The binder covers a stretch of one target helix and the loops beside it, where small nonpolar side chains lie among charged and polar ones. The target is a gamma-glutamylcyclotransferase AIG2-like domain-containing protein.

Target sequence: MSTPLPSFHRDGESPGAGWIFVFGSNLAGRHGAGSAKAARERYGARYGVGVGRTGSAYAIPTKDGRSGGSLSRPAEILPLAVVRGHIEQFISYARSNPEARFFVTRVGCGLAGFKDDEIGPAFAGAPANCSLPAEWKRYVDAARAVATA

Starting binder, a 75-residue minibinder: MTELDKAVIEVLKKLYGLFRYAKSKGQVFNASILGIFISNLRSYAAAGNKILVREKLKLARELIRYYTREKAKEQ

The two are predicted to dock like this:
Amino acid sequence: MSTPLPSFHRDGESPGAGWIFVFGSNLAGRHGAGSAKAARERYGARYGVGVGRTGSAYAIPTKDGRSGGSLSRPAEILPLAVVRGHIEQFISYARSNPEARFFVTRVGCGLAGFKDDEIGPAFAGAPANCSLPAEWKRYVDAARAVATA
Amino acid sequence: MTELDKAVIEVLKKLYGLFRYAKSKGQVFNASILGIFISNLRSYAAAGNKILVREKLKLARELIRYYTREKAKEQ
Repeated sequence: MSTPLPSFHRDGESPGAGWIFVFGSNLAGRHGAGSAKAARERYGARYGVGVGRTGSAYAIPTKDGRSGGSLSRPAEILPLAVVRGHIEQFISYARSNPEARFFVTRVGCGLAGFKDDEIGPAFAGAPANCSLPAEWKRYVDAARAVATA
Repeated sequence: MTELDKAVIEVLKKLYGLFRYAKSKGQVFNASILGIFISNLRSYAAAGNKILVREKLKLARELIRYYTREKAKEQ
């Protein structure tokens, strides 16, 4: 283990070497803006792949984009339940890959417009090899307390 | 049988139907998501955790609406 993995990371921090960059995508895999552009440019996200691991990136879709989209007609936001389903799928993947280190961005809380209190609780089950945005700490802690009650 | 128990049964029937459809079409990610919701809802219901059951029912109904619409687009 070369670099300690903080349970929570601050805005502006970068993943360590070899960490898997977890970002919000659209189902079409356009990766044209925000964290998705960074994922495509720096972490191995592949154009056309909107879900799952590619290279050192993991895509969690928060928008559709399959019917096309433009600056004036952005991709449709996926329902929260669908987004949470994809988050659970990621958590299962992270548990199955305990030697990997995951750097989780504020998935869905940018262009998709979800609130931290809508998305953060869905990561309550994230294993220790996931570093989560510090903005979610209180929501994750609260959700974990309810789950154990 | 309580009203909550009846709601769980009804929602599970719909989730299983969508799950079988997704599997029959090779929709690996859709089937996985539906399977996760089925497993979680059954688990919380079996444990008697009414708060989490109600939360999961709300999300499950949203999921059912979405996948029902997706299925309709494919026909």

All structures and outcomes here are computed predictions, and none has been checked by experiment.

The binder meets the target with its second and third helices. Each design makes one or two swaps in the baseline, meaning the best design so far. Residues belong to the binder unless marked as the target's.

## Design 1: Leu63Arg/Glu70Ser

On helix 3, Leu63 rests against target Ala81 and Val82, while Glu70 forms a salt bridge with target Arg66 and lies near the like charge of target Asp64. How does Leu63Arg/Glu70Ser change binding?

Result: It erodes predicted binding severely. No reliable bound arrangement emerges. Forcing a charge onto a nonpolar patch and removing a salt bridge could both hurt, and their effects cannot be separated here.

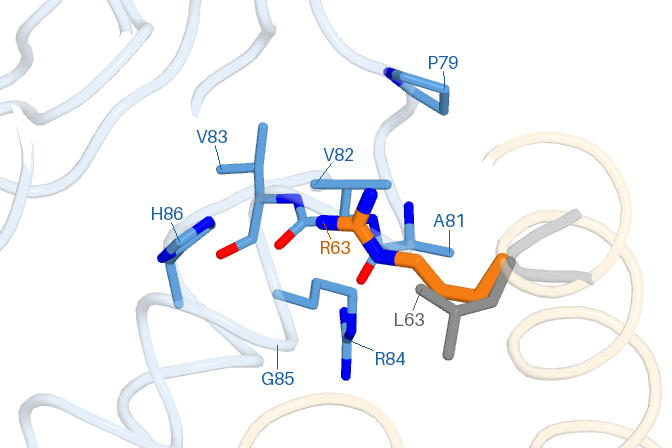
Leu63Arg is overlaid on the earlier pose near target Ala81 and Val82, with the old side chain gray, the new one orange and target residues blue. Throughout, dashed lines are the polar contacts of just the one model drawn; the text goes by what most predictions agree on, which may be fewer bonds.

## Design 2: Asn49Asp

Asn49 sits in a loop and has no lasting contact with the target. Does Asn49Asp give a binder at least as good as the baseline?

Result: No, it is predicted to fall short. Aspartate adds a negative charge but finds no steady partner either, so the contacts do not explain the loss.

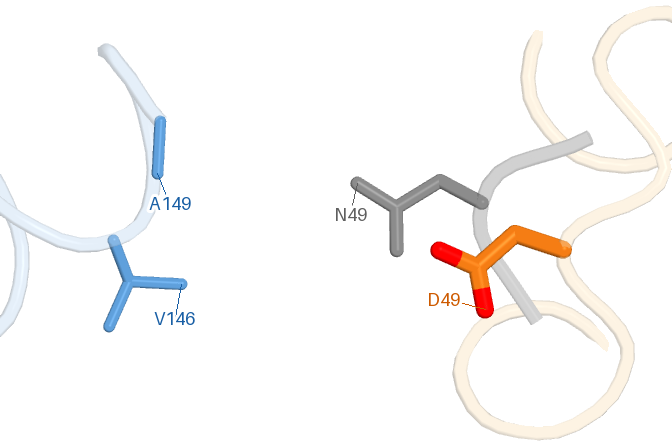
Asn49Asp is shown with target Val146 and Ala149.

## Design 3: Ile33Tyr

Ile33, on helix 2, lies against target Gly85 and His86. What happens to binding if we go with Ile33Tyr?

Result: Predicted binding gets much weaker. The binder can no longer be placed with confidence. Glycine lets a neighboring helix come very close, which probably leaves too little room for a tyrosine ring.

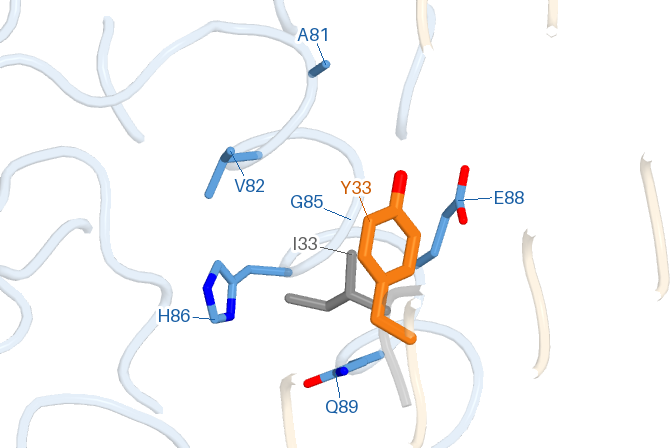
Ile33Tyr is shown with target Gly85, His86 and Gln89.

## Design 4: Leu59Ile

Leu59, on helix 3, touches target Ala81 and Arg84. Is the effect of Leu59Ile on affinity positive, negative or null?

Result: Negative, as computed. Ile59 only grazes target Ala81, and nearby Glu62 loses its contact with target Pro79 and its hydrogen bond to the target backbone. Isoleucine has the same atoms as leucine but branches closer to the main chain, so it likely fills this space less well.

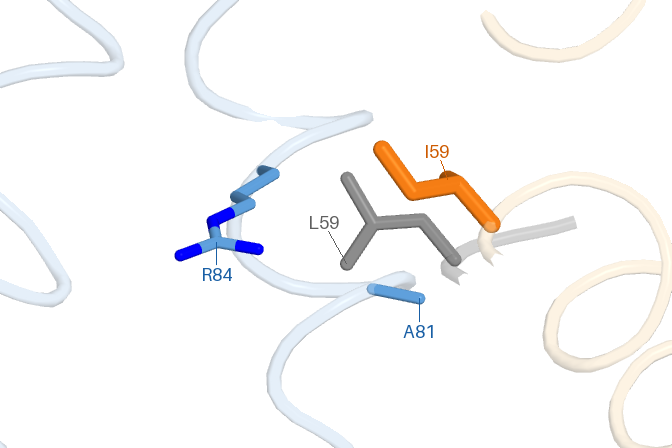
Leu59Ile is shown with target Ala81 and Arg84.

## Design 5: Phe29Asn

Phe29, on helix 2, leans on target Val51 and Gln89, and its backbone hydrogen-bonds to that glutamine. What does Phe29Asn do to binding?

Result: It boosts predicted binding, and this design becomes the baseline. Asn29 keeps only the contact with target Val51, so the contacts do not account for the gain. A small polar side chain may simply suit this end of the interface better than a large ring.

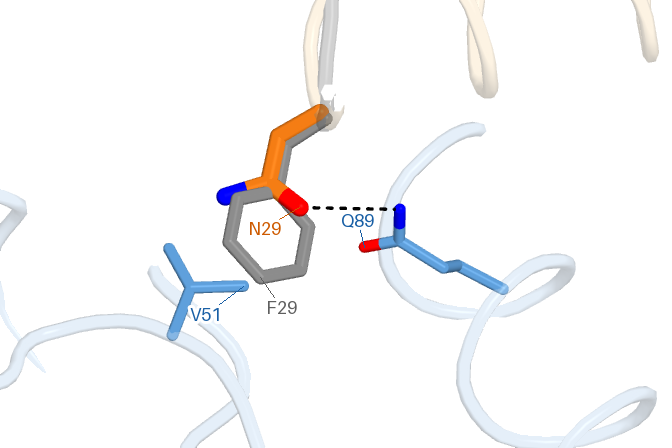
Phe29Asn is shown with target Val51 and Gln89.

## Design 6: Leu59Pro/Tyr66Phe

Leu59 meets target Ala81 and Arg84, and two turns along helix 3, Tyr66 covers target Leu78, Pro79 and Val82. Does Leu59Pro/Tyr66Phe at least match the baseline?

Result: No, the prediction puts it far behind. Phe66 keeps all of tyrosine's partners, whereas Pro59 hardly reaches target Ala81. Proline also disrupts helices, making it the likelier cause, though neither swap is tested alone.

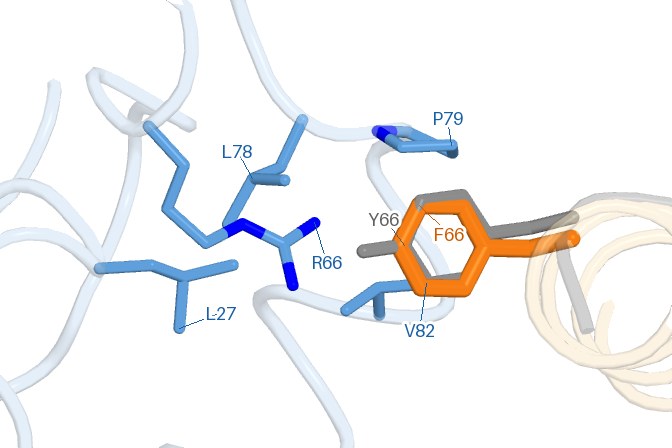
Tyr66Phe is shown with target Leu78, Pro79 and Val82.

## Design 7: Ile36Asn/Leu63Trp

Ile36, on helix 2, lies against target Glu88 and Gln89, and Leu63 against target Ala81 and Val82. What happens with Ile36Asn/Leu63Trp?

Result: Modelled binding gets weaker. Asn36 merely brushes target Glu88, Gln89 and Ser92. Trp63 hydrogen-bonds to the backbone of target Ala81 and Val82 and presses on target Val82 and Gly85.

Elsewhere, Ile33 gains target Gln89 and Glu55 forms a salt bridge with target Arg84, but Glu62 loses target Pro79 and its backbone hydrogen bond, and Tyr66 loses target Leu78. The interface seems to shift, giving up more than it gains.

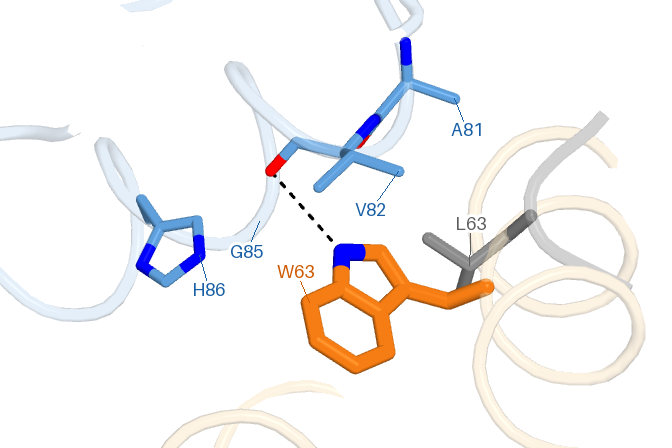
Leu63Trp is shown with target Ala81, Val82 and Gly85.

## Design 8: Ile36Tyr/Tyr66Gln

Ile36 contacts target Glu88 and Gln89, while Tyr66 spans target Leu78, Pro79 and Val82. Is the effect of Ile36Tyr/Tyr66Gln positive, negative or null?

Result: Strongly negative, by prediction. No dependable model of the complex results. A ring at position 36 may crowd the target helix, and glutamine may cover the nonpolar patch poorly; either or both could be responsible.

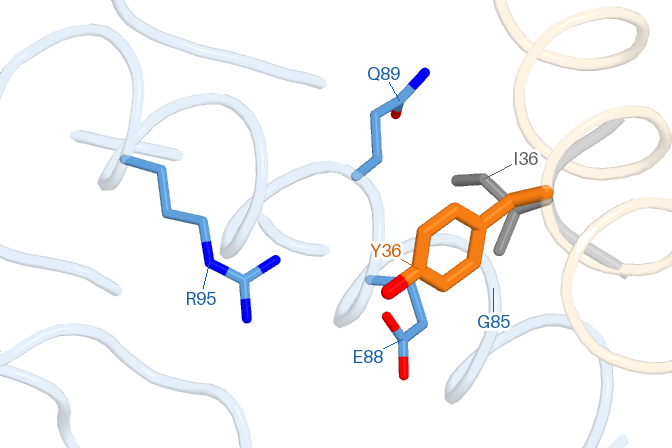
Ile36Tyr is overlaid on the earlier pose near target Glu88 and Gln89.

## Design 9: Glu62Ile

Glu62, on helix 3, touches target Pro79 and Ala81 and hydrogen-bonds to that alanine's backbone. How does Glu62Ile alter binding?

Result: It erodes computed binding. Ile62 touches only target Ala81, and Leu63 loses contact with that residue. Backbone NH groups at the start of a helix, where this alanine sits, often need a partner. Glutamate can supply one and isoleucine cannot, which plausibly explains the loss.

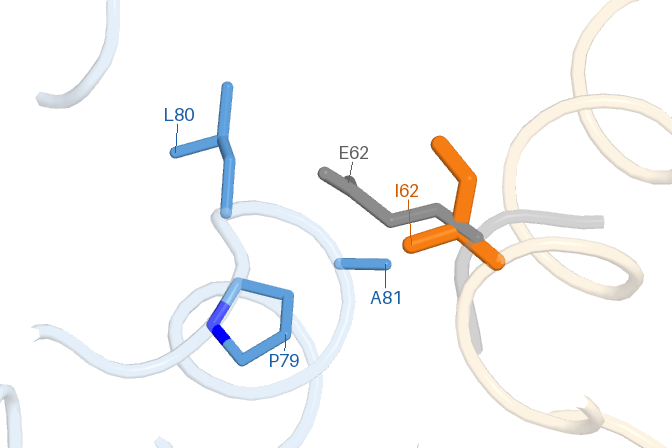
Glu62Ile is shown with target Pro79, Leu80 and Ala81.

## Design 10: Ser32Thr/Glu62Phe

Ser32, on helix 2, hydrogen-bonds to target Gln89, and Glu62 holds target Pro79 and Ala81. Does Ser32Thr/Glu62Phe clear the bar set by the baseline?

Result: No, it is predicted to miss by a wide margin. The binder's placement becomes uncertain. Phenylalanine adds bulk and cannot make glutamate's hydrogen bond, a likely problem, although threonine may contribute too.

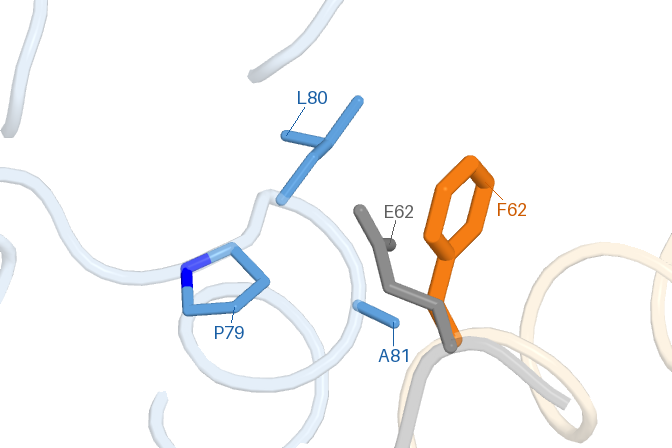
Glu62Phe is shown with target Pro79, Leu80 and Ala81.

## Design 11: Lys56Arg

Lys56, on helix 3, has no consistent partner on the target. What happens to binding with Lys56Arg?

Result: It improves in the prediction, and the swap joins Phe29Asn in the baseline. Arg56 forms a salt bridge with target Glu88, while also approaching the positive charge of target Arg84. Arginine's longer reach and broad charged tip probably allow a pairing that outweighs the repulsion.

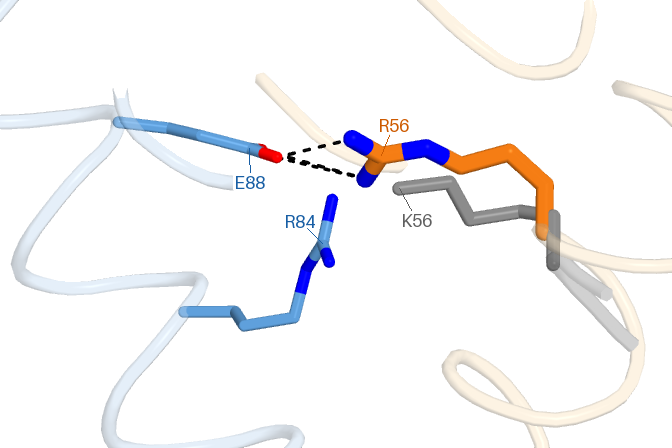
Lys56Arg is shown with target Arg84 and Glu88.

## Design 12: Ser32Glu/Asn40Lys

On helix 2, Ser32 hydrogen-bonds to target Gln89, and Asn40 just skims target Glu88. Is the effect of Ser32Glu/Asn40Lys on affinity positive, negative or null?

Result: Positive, as modelled, and both swaps enter the baseline. Glu32 keeps the hydrogen bond and also lies against target Gln89, while Lys40 settles onto target Glu88. Longer side chains seem to close gaps, though this design alone cannot divide the credit.

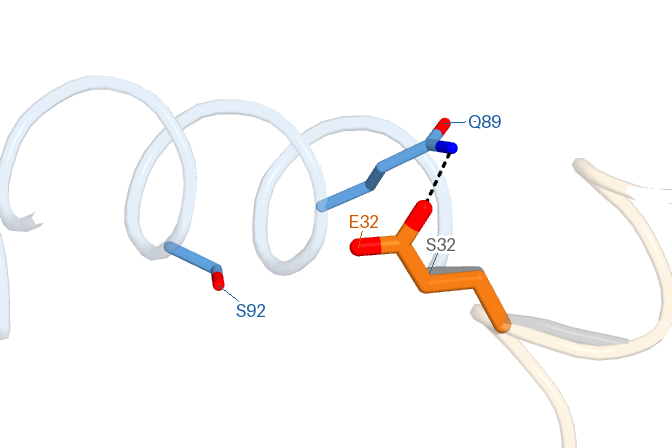
Ser32Glu is shown with target Gln89 and Ser92.

## Design 13: Lys40Asn

Lys40 now rests on target Glu88. How does binding respond to Lys40Asn, which restores asparagine and leaves Glu32 in place?

Result: Predicted binding erodes, so lysine stays. Asn40 again makes only glancing contact with target Glu88. This single swap isolates a contribution from Lys40, probably through its length and its positive charge beside an acidic residue.

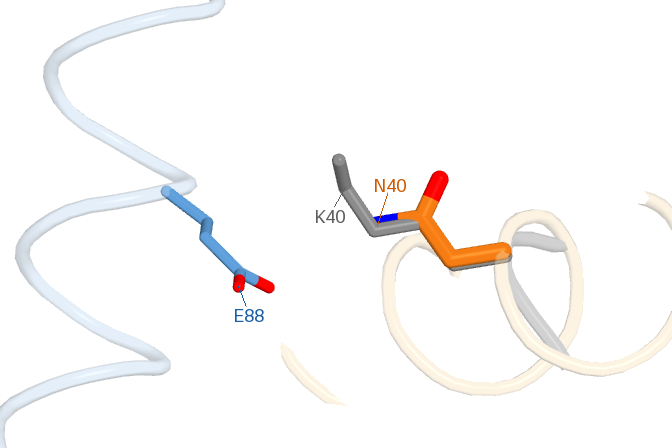
Lys40Asn is shown with target Glu88.

## Design 14: Leu59Tyr/Tyr66Thr

Leu59 sits on target Ala81 and Arg84, and Tyr66 on target Leu78, Pro79 and Val82. Is Leu59Tyr/Tyr66Thr at least as good as the baseline?

Result: No, it falls far short in the prediction. Tyr59 keeps leucine's partners and adds target Leu80, Leu52 gains target Ala147, and Arg56 is no longer close to target Arg84. Thr66, however, retains only target Val82. Losing the ring at position 66 looks like the main cost, though the paired swaps leave that unproven.

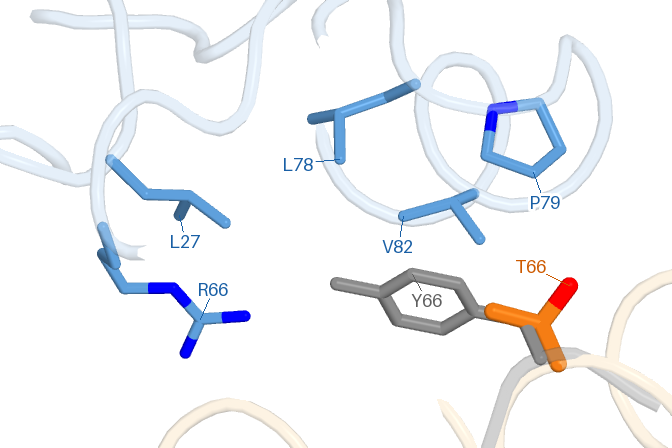
Tyr66Thr is shown with target Leu78, Pro79 and Val82.

## Design 15: Leu59Trp

Leu59 still contacts target Ala81 and Arg84. What happens if we go with Leu59Trp?

Result: Predicted binding is roughly unchanged, and the baseline keeps leucine. Trp59 touches the same residues. Lys40 gains a salt bridge with target Glu88 and Arg56 is no longer near target Arg84, but Ile36 loses target Gln89 and Leu63 loses target Ala81. The position apparently has room for bulk, with gains and losses that may cancel.

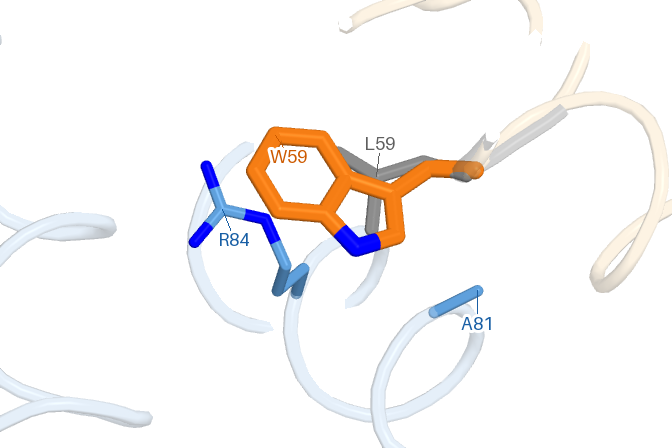
Leu59Trp is shown with target Ala81 and Arg84.

## Design 16: Glu62Tyr

Glu62 lies against target Pro79 and Ala81, hydrogen-bonded to the latter's backbone. Is the effect of Glu62Tyr positive, negative or null?

Result: Negative, and the computed drop is large. The binder has no well-defined position on the target. A bulky ring probably fits poorly here and cannot reproduce glutamate's bond to the backbone.

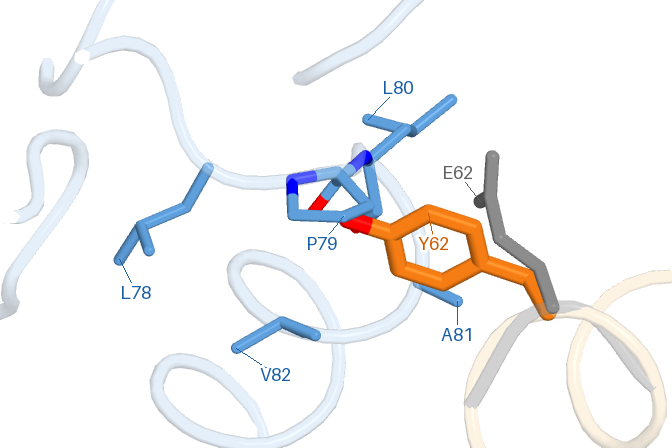
Glu62Tyr is overlaid on the earlier pose near target Pro79, Leu80 and Ala81.

## Design 17: Ile36Asn

Ile36 leans on target Glu88 and Gln89. How does Ile36Asn, this time on its own, change binding?

Result: It erodes modelled binding. Asn36 only grazes target Glu88, Gln89 and Ser92, and Asn29 trades target Val51 for target Gln89. Even polar side chains have nonpolar stems, and isoleucine likely covers these better than asparagine does.

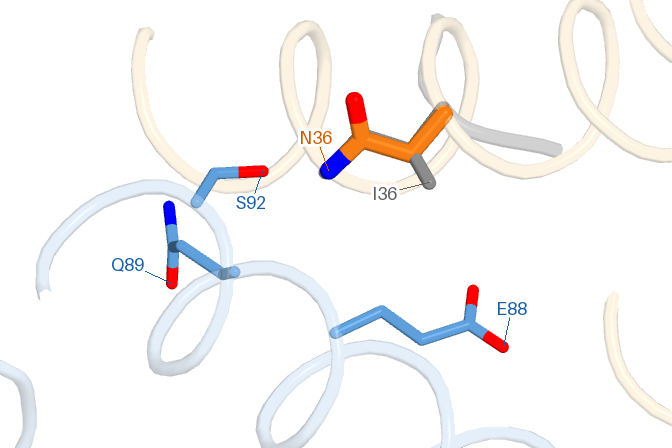
Ile36Asn is shown with target Glu88, Gln89 and Ser92.

## Design 18: Ile51Lys/Arg56Glu

On helix 3, Ile51 lightly touches target Val146, and Arg56 pairs with target Glu88 close to target Arg84. Does Ile51Lys/Arg56Glu measure up to the baseline?

Result: No, it is predicted to fall short. Neither new side chain holds a steady contact. Phe37 gains target Ala81, Lys40 exchanges packing for a salt bridge with target Glu88, and Ile36 loses target Gln89. Removing the Arg56 salt bridge is a plausible cause, but Lys51 may share the responsibility.

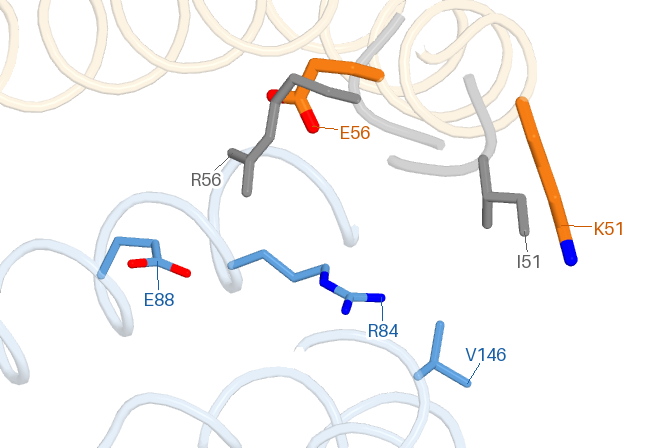
Arg56Glu and Ile51Lys are shown with target Arg84, Glu88 and Val146.

## What this target wants

The overall best is design 12, which carries Phe29Asn/Ser32Glu/Asn40Lys/Lys56Arg. It is predicted to bind far better than the starting binder, with a confidently modelled interface.

Final sequence: MTELDKAVIEVLKKLYGLFRYAKSKGQVNNAEILGIFISKLRSYAAAGNKILVRERLKLARELIRYYTREKAKEQ

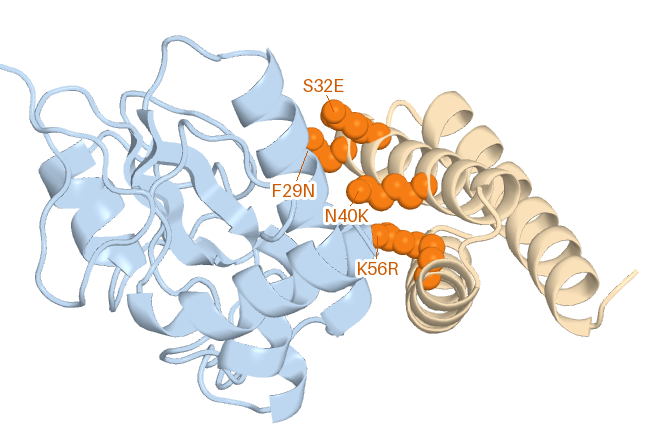
The whole final complex shows the target in pale blue and the binder in pale orange, with side chains that differ from the start as orange spheres.

The predictions favor keeping a snug aliphatic center: Ile33 over target Gly85 and His86, Ile36 along target Glu88 and Gln89, and Leu63 on target Ala81 and Val82. Position 59 needs to reach target Ala81 and Arg84, and leucine and tryptophan serve about equally. Beside this center, they favor Glu62 bonded to the backbone of target Ala81, a ring at position 66 over target Leu78, Pro79 and Val82, and Glu70 paired with target Arg66. The evidence for positions 63, 66 and 70 is less direct, since they change only in double swaps.

Around the center, the predictions favor polar side chains. Long, positive Arg56 and Lys40 both engage target Glu88. In the final design, the small Asn29 touches target Val51, and both it and Glu32 hydrogen-bond to target Gln89, although the separate value of Glu32 is not established.

The predictions argue against tyrosine at 33, asparagine at 36 or 40, isoleucine and probably proline at 59, and nonpolar or aromatic replacements for Glu62. They also disfavor aspartate at loop position 49, for reasons the contacts do not reveal.